# Fitting a Small Binder to a Cupin Domain, One Swap at a Time

The target was the (S)-ureidoglycine aminohydrolase cupin domain-containing protein from Candidatus Aquiluna sp. IMCC13023, or possibly one domain of it. The binder was a minibinder of 84 residues, with strands followed by a long helix.

Target sequence: MNLYETDVTNITEIMAGPWKAIKVVDATPGETLEFSTDGEEHGVFVIEGSFVATIPDGSTFEFKKDMSMTLASGGAASVVAGPEGFKICQVTMRVD

Starting binder sequence: GEEIKIFISDVTRDGRRYKKIRLERIDDDDDYYIMNIYVGKGNNLVIIELESNKDDDDGRLEKLRFFPEYWPLIRDLIKELRQQ

The predicted pose of the binder on its target:
């Protein structure tokens, strides 16, 4: 499947797995996004750029091109776009 | 088809301990895709790094597809490791 070239309206028919939604998200340098999960899981794949994620215990993690971050249900992260911003593919997944 | 090989180890990354899952896929034309998954204790965040011997646009698209295609397997492995 090619997310860049497909106008997909029913993701579950095209992709195997527990997918609820898939979207591409862009951010400008220094832009802050909040990720939190309740009853679902999120996956984030970095297409371009970078971000730093901060989780509730204060720990930070850098994510760059070709890295992914996942958050299980009940997880949270505050994300700040790096100096080049970012482009990510965000997937939302069903919880068993 | 592809063959998937899975290796599990204990590693330290940036002063933190993780269970590491290394998932290797080798395609028919000797192209390979590797997913390195770092599962930490005490938080819900998982770090995933993708490697490949392809650096063109097709390789980038395959890396993007690799995560969602194998998610059921990856999720089960992560759950199992967190229960240890």
């Amino acid at each position: 499947m090619n997310l860049y070239e497909t106008d997909v309206t029913n993701i579950t028919e095209i992709m195997a797995g527990p997918w609820k939604a898939i979207k591409v998200v862009d951010a400008t340098p220094g832009e802050t996004l909040e990720f939190s999960t309740d009853g679902e899981e999120h996956g984030v794949f970095v297409i371009e750029g970078s971000f730093v994620a901060t989780i509730p215990d204060g720990s930070t993690f850098e994510f760059k091109k070709d890295m992914s971050m996942t958050l299980a249900s009940g997880g949270a992260a505050s994300v700040v776009a790096g100096p080049e911003g970012f482009k990510i593919c965000q997937v939302t997944m069903r919880v068993d | 088809g592809e063959e998937i090989k899975i290796f599990i180890s204990d590693v330290t990354r940036d002063g933190r301990r993780y269970k590491k899952i290394r998932l290797e896929r080798i395609d028919d034309d000797d192209d390979y895709y590797i997913m390195n998954i770092y599962v930490g204790k005490g938080n819900n965040l998982v770090i995933i790094e993708l490697e490949s011997n392809k650096d063109d646009d097709d390789g980038r698209l395959e890396k993007l597809r690799f995560f969602p295609e194998y998610w059921p397997l990856i999720r089960d492995l992560i759950k199992e490791l967190r229960q240890q």

These structures and binding verdicts came from computation; nothing was measured in a laboratory.

The site on the target was built mostly from strands. Much of it was greasy: Ile55, Phe61, Phe63, Met67, Met69, Leu71, Val91 and Met93, with Pro18 and Trp19 on nearby loops. Charge was scattered among these, negative at Glu41 and Asp66 and positive at Lys65 and Arg94. A binder therefore had to cover nonpolar surface while respecting a few charges. The starting design had no dependable predicted placement on this site, and it served as the first baseline.

In each mutant below, one or more swaps were made on the baseline of the moment. The swaps are named first, so the reader can pause and guess.

## Asn43 to Thr, Pro68 to Leu and Trp71 to Leu

Given Asn43 to Thr in a loop, with Pro68 to Leu and Trp71 to Leu on the helix, the model expected greatly improved binding. This mutant became the baseline.

No earlier contacts could be trusted for comparison. In the new model, binder Thr43 lay against target Ile55, Leu68 met Val91, and Leu71 nestled among Trp19, Val91 and Met93. The two leucines probably suited this patch because both sides were nonpolar, though the swaps came together and cannot be credited separately.

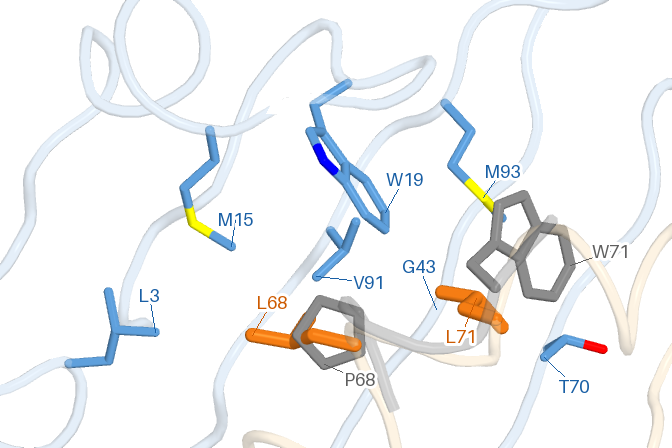
Binder swaps Trp71 to Leu and Pro68 to Leu, old side chains in gray and new ones in orange, near target residues Trp19, Val91 and Met93 in blue. These views use one predicted model apiece and draw its polar contacts as dashes; the description keeps to bonds found in a majority of the models.

## Leu45 to Phe and Arg60 to Ala

The mutant with Leu45 to Phe, on strand 4, and Arg60 to Ala, on the helix, was predicted to engage the target far less strongly than the baseline did. The baseline stayed.

Leu45 had touched target Ile55, Phe61, Phe63 and Met69. Phe45 kept all four and added Ala53 and Leu71. Arg60 had used its side chain to hydrogen-bond to the backbone of Ile47, whereas Ala60 made only slight contact with Phe45 and Lys65. Elsewhere, binder Thr43 lost Ile55, Leu50 lost Met67, and Phe67 lost Val44. The larger Phe45 may have fitted poorly despite its wider contact, but Arg60 changed too.

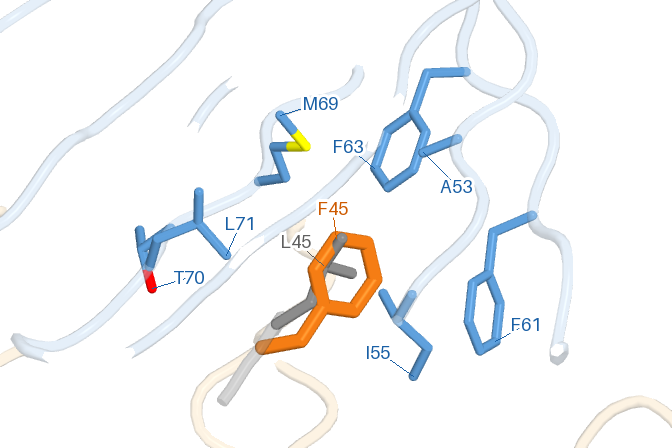
Binder swap Leu45 to Phe near target residues Ala53, Ile55, Phe61, Phe63, Met69 and Leu71.

## Val46 to Ile, Leu68 to Val and Pro72 to Lys

With Val46 to Ile on strand 4, and Leu68 to Val and Pro72 to Lys on the helix, the binder's predicted affinity for the target fell sharply. The baseline was kept.

Residue 46 held its backbone-to-backbone hydrogen bond with target Thr70, and the isoleucine side chain also touched that threonine. Val68 had only a light hold on Trp19, Ile22 and Val91, where Leu68 had sat firmly against Val91. Lys72 kept Pro18 but lost Trp19. Binder Thr43 and Leu50 lost contacts as well. A charged lysine was probably a poorer partner for this nonpolar corner than proline, although no single swap was isolated.

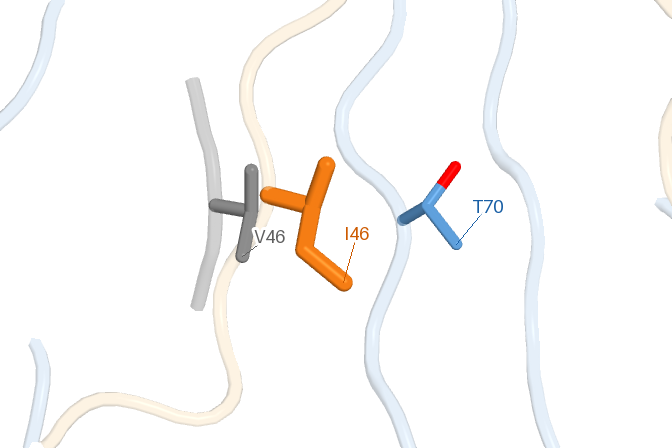
Binder swap Val46 to Ile beside target residue Thr70.

## Ile48 to Tyr, Lys63 to Phe and Phe67 to Lys

The complex formed by the target and the mutant bearing Ile48 to Tyr on strand 4, plus Lys63 to Phe and Phe67 to Lys on the helix, was predicted to be much looser than with the baseline, which remained in place.

Tyr48 kept the backbone pairing with target Ser68 and reached Met69 and Thr70 too. Lys63 had formed a salt bridge with Asp66; Phe63 still touched Asp66, and Met67 as well, but could not pair with the charge. Phe67 had covered Gly43, Val44, Phe45 and Ser68, while Lys67 offered only a hydrogen bond to Ser68. Binder Arg75 gained a salt bridge with Glu41. The trade of charge for ring at 63, and ring for charge at 67, probably mismatched the surface at both places.

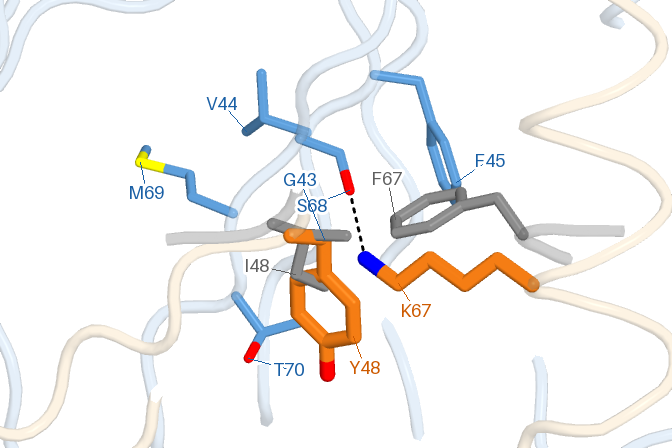
Binder swaps Phe67 to Lys and Ile48 to Tyr near target residues Val44, Phe45, Ser68, Met69 and Thr70.

## Arg13 to Glu, Asn44 to Phe and Ile47 to Ala

Entry: mutant. Swaps: Arg13 to Glu on strand 1, Asn44 to Phe in a loop, Ile47 to Ala on strand 4. Predicted verdict: roughly neutral for binding, so the baseline carried on.

Arg13 had only grazed target Met67, and Glu13 made no steady contact. Phe44 kept the backbone hydrogen bond with Ala72 and spread over Ala72, Ser73, Gly74 and Gly75. Ala47 kept Phe63 but lost Phe61, as expected from a smaller side chain. The broader contact at 44 may have offset the loss at 47.

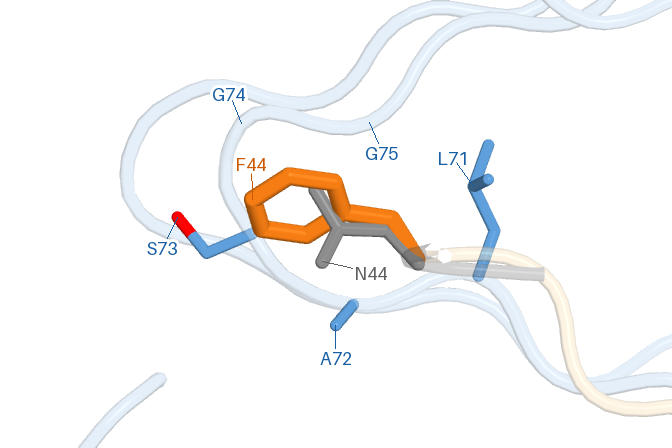
Binder swap Asn44 to Phe near target residues Leu71, Ala72, Ser73, Gly74 and Gly75.

## Arg16 to Gln and Leu71 to Asp

Given Arg16 to Gln on strand 2 and Leu71 to Asp on the helix, the model expected severely diminished binding. The baseline did not change.

Gln16 grazed target Ser59 and Phe61 just as Arg16 had. The contrast at 71 was stark: Leu71 had filled the space among Trp19, Val91 and Met93, while Asp71 lost all three and sat near Glu41, which carries the same negative charge. Binder Arg75 also lost its contact with Glu41. Like charges repel, so Asp71 was the likelier cause, though it was not tested alone.

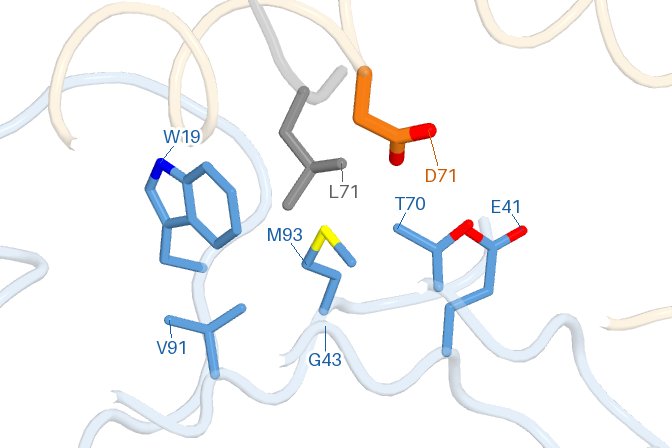
Binder swap Leu71 to Asp near target residues Trp19, Glu41, Val91 and Met93.

## Arg60 to Thr and Pro72 to Leu

The mutant with Arg60 to Thr and Pro72 to Leu, both on the helix, was predicted to engage the target more strongly than the baseline did, and it became the new baseline.

Arg60's hydrogen bond to the backbone of target Ile47 disappeared. In its place, Thr60 touched Phe45, Ile47 and Lys65 and hydrogen-bonded to Asp66. Leu72 rested on Pro18 and Trp19, as Pro72 had. Binder Asn44 gained a hydrogen bond to the backbone of Gly74, and binder Asp57 a salt bridge with Lys65, while Leu68 lost Val91. Threonine, both small and polar, plausibly suited the mixed surface around 60, but the gain belonged to the pair.

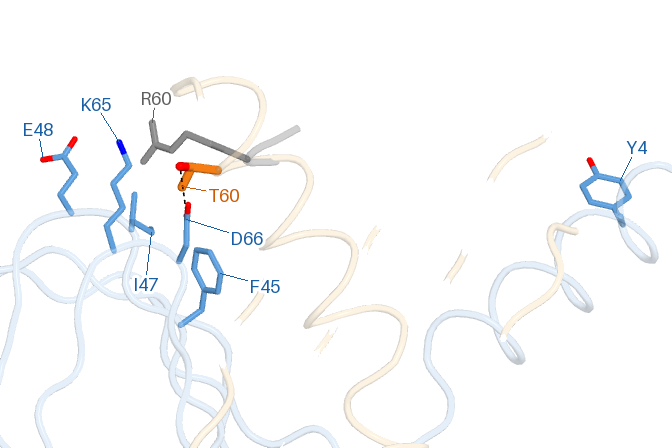
Binder swap Arg60 to Thr near target residues Phe45, Ile47, Lys65 and Asp66.

## Asn44 to Pro and Val46 to Ser

With Asn44 to Pro in the loop and Val46 to Ser on strand 4, the binder's predicted affinity for the target rose. This mutant became the baseline.

Asn44 had touched target Ala72 and Gly75, and its side chain had hydrogen-bonded to the backbone of Gly74. Pro44 gave up that bond, kept the backbone pairing with Ala72, and lay against Leu71, Ala72 and Gly75. Residue 46 kept its backbone pairing with Thr70. Binder Arg75 gained contact with Met93. Nonpolar proline may have suited Leu71 and Ala72, but the two swaps were not separated.

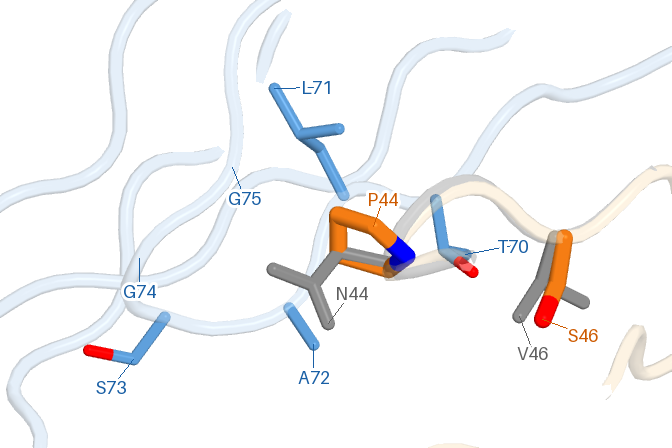
Binder swaps Asn44 to Pro and Val46 to Ser near target residues Thr70, Leu71, Ala72 and Gly75.

## Arg16 to Asn and Leu45 to Met

The complex formed by the target and the mutant bearing Arg16 to Asn on strand 2 and Leu45 to Met on strand 4 was predicted to be about as tight as with the baseline, which stayed.

Arg16 had hydrogen-bonded to target Ser59 and touched Phe61; the shorter Asn16 made no steady contact. Met45 kept Ile55, Phe61 and Met69 and added Phe63 and Leu71, while binder Pro44 lost Leu71. The extra nonpolar contact at 45 may have balanced the loss at 16.

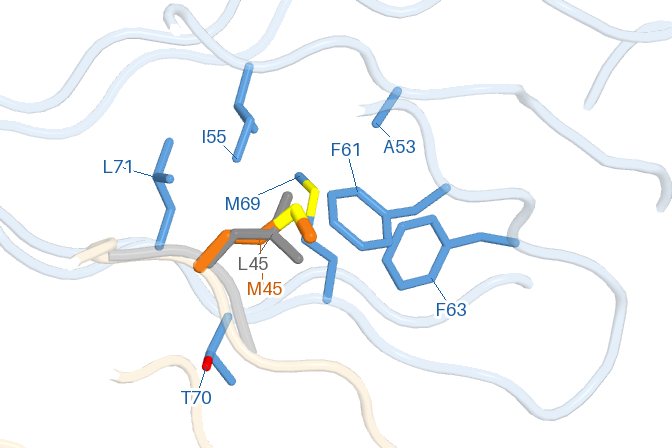
Binder swap Leu45 to Met near target residues Ile55, Phe61, Phe63, Met69 and Leu71.

## Arg13 to Tyr and Asp55 to Glu

Entry: mutant. Swaps: Arg13 to Tyr on strand 1 and Asp55 to Glu in a loop. Predicted verdict: about neutral for binding, with the baseline unchanged.

Arg13's faint contact with target Met67 vanished in Tyr13. Residue 55 had no steady contact before or after, and its negative charge was preserved. Little of the interface was at stake, which probably explains the small effect.

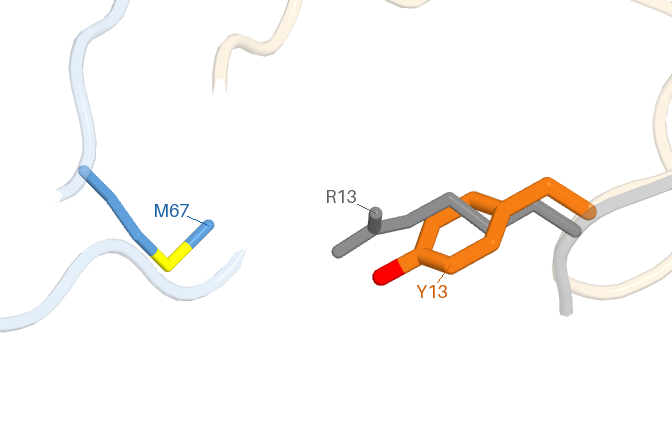
Binder swap Arg13 to Tyr near target residue Met67.

## Ile37 to Val and Gly59 to Ala

Given Ile37 to Val on strand 3 and Gly59 to Ala on the helix, the model expected binding that was essentially unaltered, and the baseline held.

Neither residue had steady contact with the target in either form. Both swaps were also small changes between nonpolar residues, so a muted result was plausible.

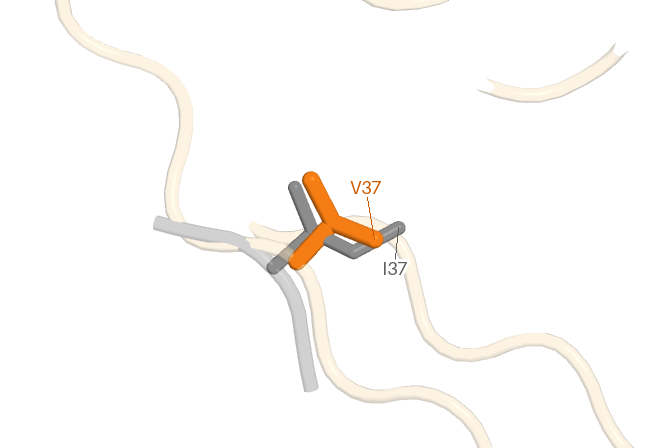
Binder swap Ile37 to Val, with no target residue close enough to be drawn.

## Tyr33 to Asp, Gly42 to Asn and Asp55 to Glu

The mutant with Tyr33 to Asp on strand 3, and Gly42 to Asn and Asp55 to Glu in loops, was predicted to engage the target about as strongly as the baseline did. The baseline stayed.

None of the three positions had steady target contact before or after. Binder Thr60 lost Lys65 and Arg75 lost Met93, yet the prediction hardly moved. The contacts do not explain why those losses cost so little.

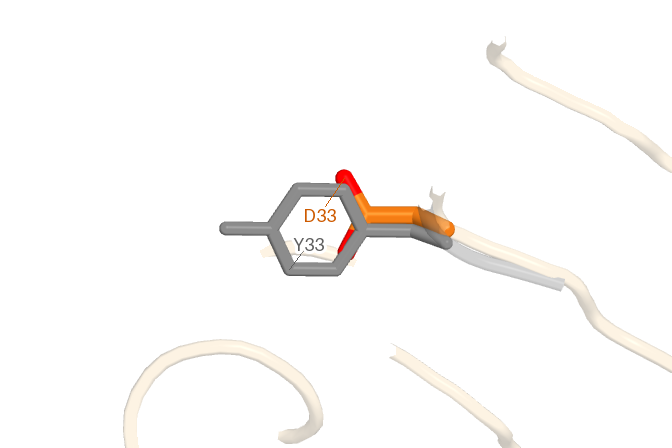
Binder swap Tyr33 to Asp, with no target residue close enough to be drawn.

## Leu45 to Phe and Arg75 to Pro

With Leu45 to Phe on strand 4 and Arg75 to Pro on the helix, the binder's predicted affinity for the target fell steeply. The baseline was retained.

Phe45 again touched more of the target than leucine, adding Phe63 and Leu71 to Ile55, Phe61 and Met69. Arg75 had lain along Glu41 and Met93, and Pro75 reached neither. Some contacts formed elsewhere, including a salt bridge from binder Arg16 to target Asp57, but binder Pro44 lost Leu71 and Leu50 lost Met67. Phe45 had now appeared in two sharply weakened mutants with different partners. Its bulk was a reasonable suspect, not a proven one.

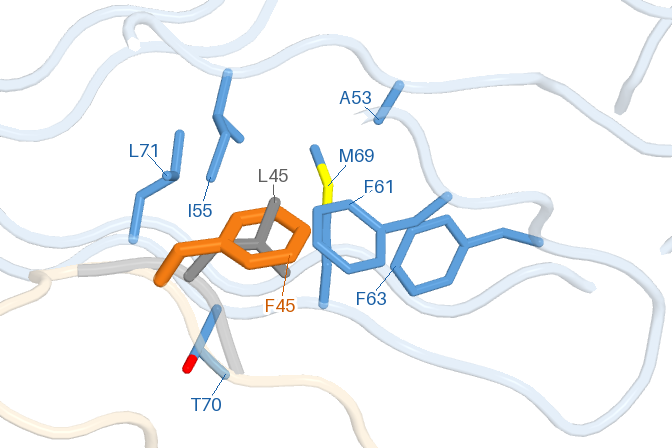
Binder swap Leu45 to Phe near target residues Ile55, Phe61, Phe63, Met69 and Leu71.

## Val11 to Ala, Ile37 to Val and Ser52 to Arg

The complex formed by the target and the mutant bearing Val11 to Ala on strand 1, Ile37 to Val on strand 3 and Ser52 to Arg on strand 4 was predicted to be little different from the baseline, which carried on.

All three positions lacked steady target contact before and after. Even the new positive charge at 52 found no partner, which fits the flat result.

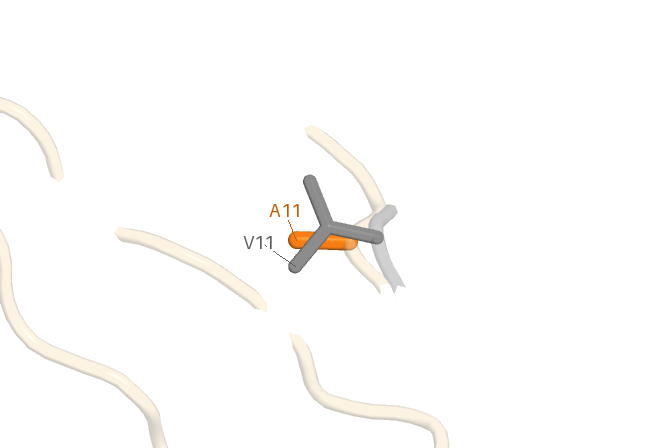
Binder swap Val11 to Ala, with no target residue close enough to be drawn.

## Tyr18 to Trp and Glu49 to Asp

Entry: mutant. Swaps: Tyr18 to Trp on strand 2 and Glu49 to Asp on strand 4. Predicted verdict: about neutral for binding. The baseline remained.

Tyr18 had only brushed target Phe61, while the larger Trp18 met it more fully. Asp49 stayed against Met67, as Glu49 had. Binder Arg16 let go of Phe61 and formed a salt bridge with target Asp57. These modest exchanges may have cancelled out.

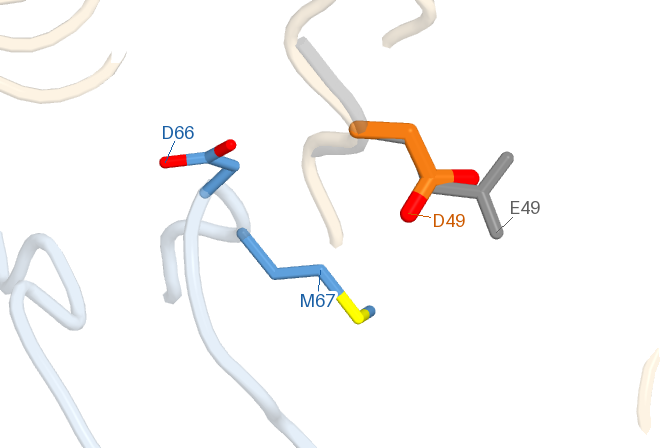
Binder swap Glu49 to Asp near target residues Asp66 and Met67.

## Glu49 to Gln and Phe67 to Tyr

Given Glu49 to Gln on strand 4 and Phe67 to Tyr on the helix, the model expected binding much the same as before, and the baseline stayed.

Gln49 still touched target Met67 without its negative charge. Tyr67 kept Phe45 and Ser68, lost Gly43 and Val44, and gained a hydrogen bond to Ser68. Unlike the earlier lysine, tyrosine retained an aromatic ring, which may be why this position tolerated it.

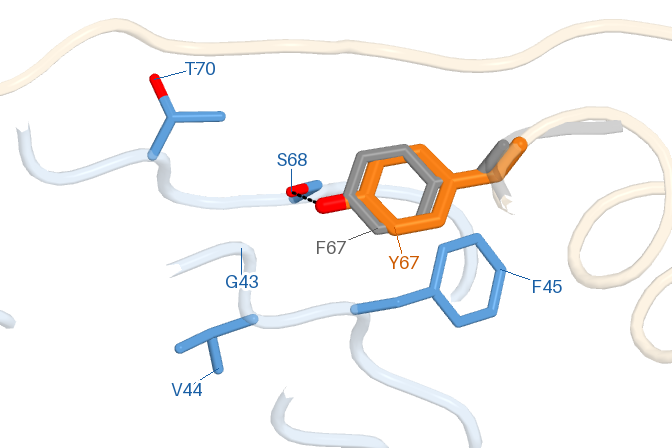
Binder swap Phe67 to Tyr near target residues Gly43, Val44, Phe45 and Ser68.

## Ile47 to Ser, Arg65 to Lys and Arg75 to Tyr

The mutant with Ile47 to Ser on strand 4, and Arg65 to Lys and Arg75 to Tyr on the helix, was predicted to engage the target less strongly than the baseline did. The baseline was kept.

Ser47 held target Phe63 but lost Phe61. Residue 65 had no steady contact in either form. Tyr75 touched Glu41, His42, Thr70, Ala72 and Met93, and its side chain hydrogen-bonded to the backbones of His42 and Leu71. Even so, the prediction worsened. Polar Ser47 was perhaps a poor match for the phenylalanines, but the swaps were not separated.

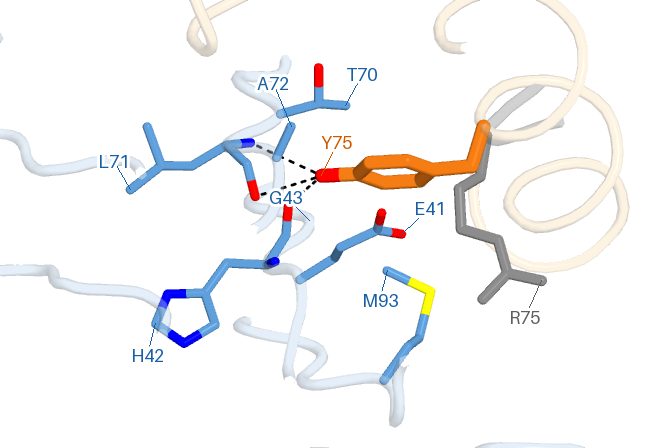
Binder swap Arg75 to Tyr near target residues Glu41, His42, Thr70, Leu71, Ala72 and Met93.

## The Best Predicted Design

The best design was the mutant that introduced Pro44 and Ser46, built on the earlier swaps to Thr43, Thr60, Leu68, Leu71 and Leu72. Its predicted placement was confident, and its predicted binding was far better than the start's.

Final binder sequence: GEEIKIFISDVTRDGRRYKKIRLERIDDDDDYYIMNIYVGKGTPLSIIELESNKDDDDGTLEKLRFFLEYLLLIRDLIKELRQQ

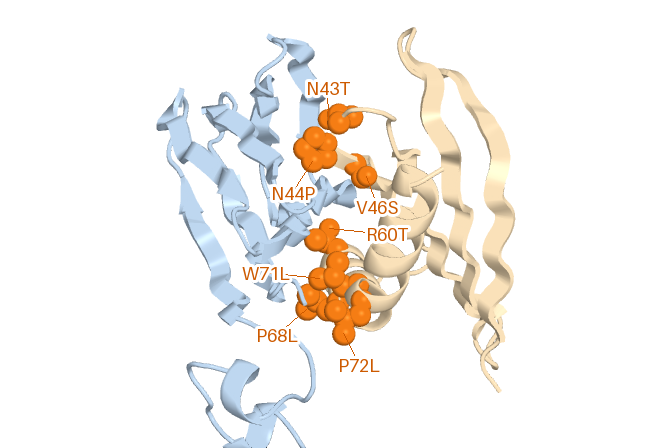
The whole final complex, with the target in pale blue, the binder in pale orange, and side chains that differ from the start shown as orange spheres.

## What This Target Wants from a Binder

The predictions favored a binder that laid strand 4 and one face of its helix across the site. On the strand, backbone hydrogen bonds linked binder Ser46, Ile48 and Leu50 to target Thr70, Ser68 and Asp66, and the loop residue Pro44 paired likewise with Ala72.

Position 45 wanted a flexible nonpolar side chain: leucine and methionine served about equally, while phenylalanine appeared in two much weaker mutants. Position 47 favored a nonpolar residue facing Phe61 and Phe63. Alanine was tolerated in its mutant, and serine came with a loss.

On the helix, leucine at 71 suited Trp19, Val91 and Met93, and aspartate there is best avoided. Leucine at 72 suited Pro18 and Trp19, whereas lysine appeared in a much weaker mutant. Position 67 favored an aromatic ring, phenylalanine or tyrosine, over lysine. Lysine at 63 matched the negative charge of Asp66, and threonine at 60 worked beside it. Arginine at 75 is worth keeping, since both mutants that replaced it weakened, though each carried other swaps.

Positions 11, 33, 37, 42, 52, 55 and 59 had no steady contact, and changes there hardly mattered. More contact was not always better, either: Phe45 and Tyr75 both touched more of the target in mutants predicted to bind less well. For this target, the predictions favored side chains that matched the surface in size, polarity and charge over those that merely reached further.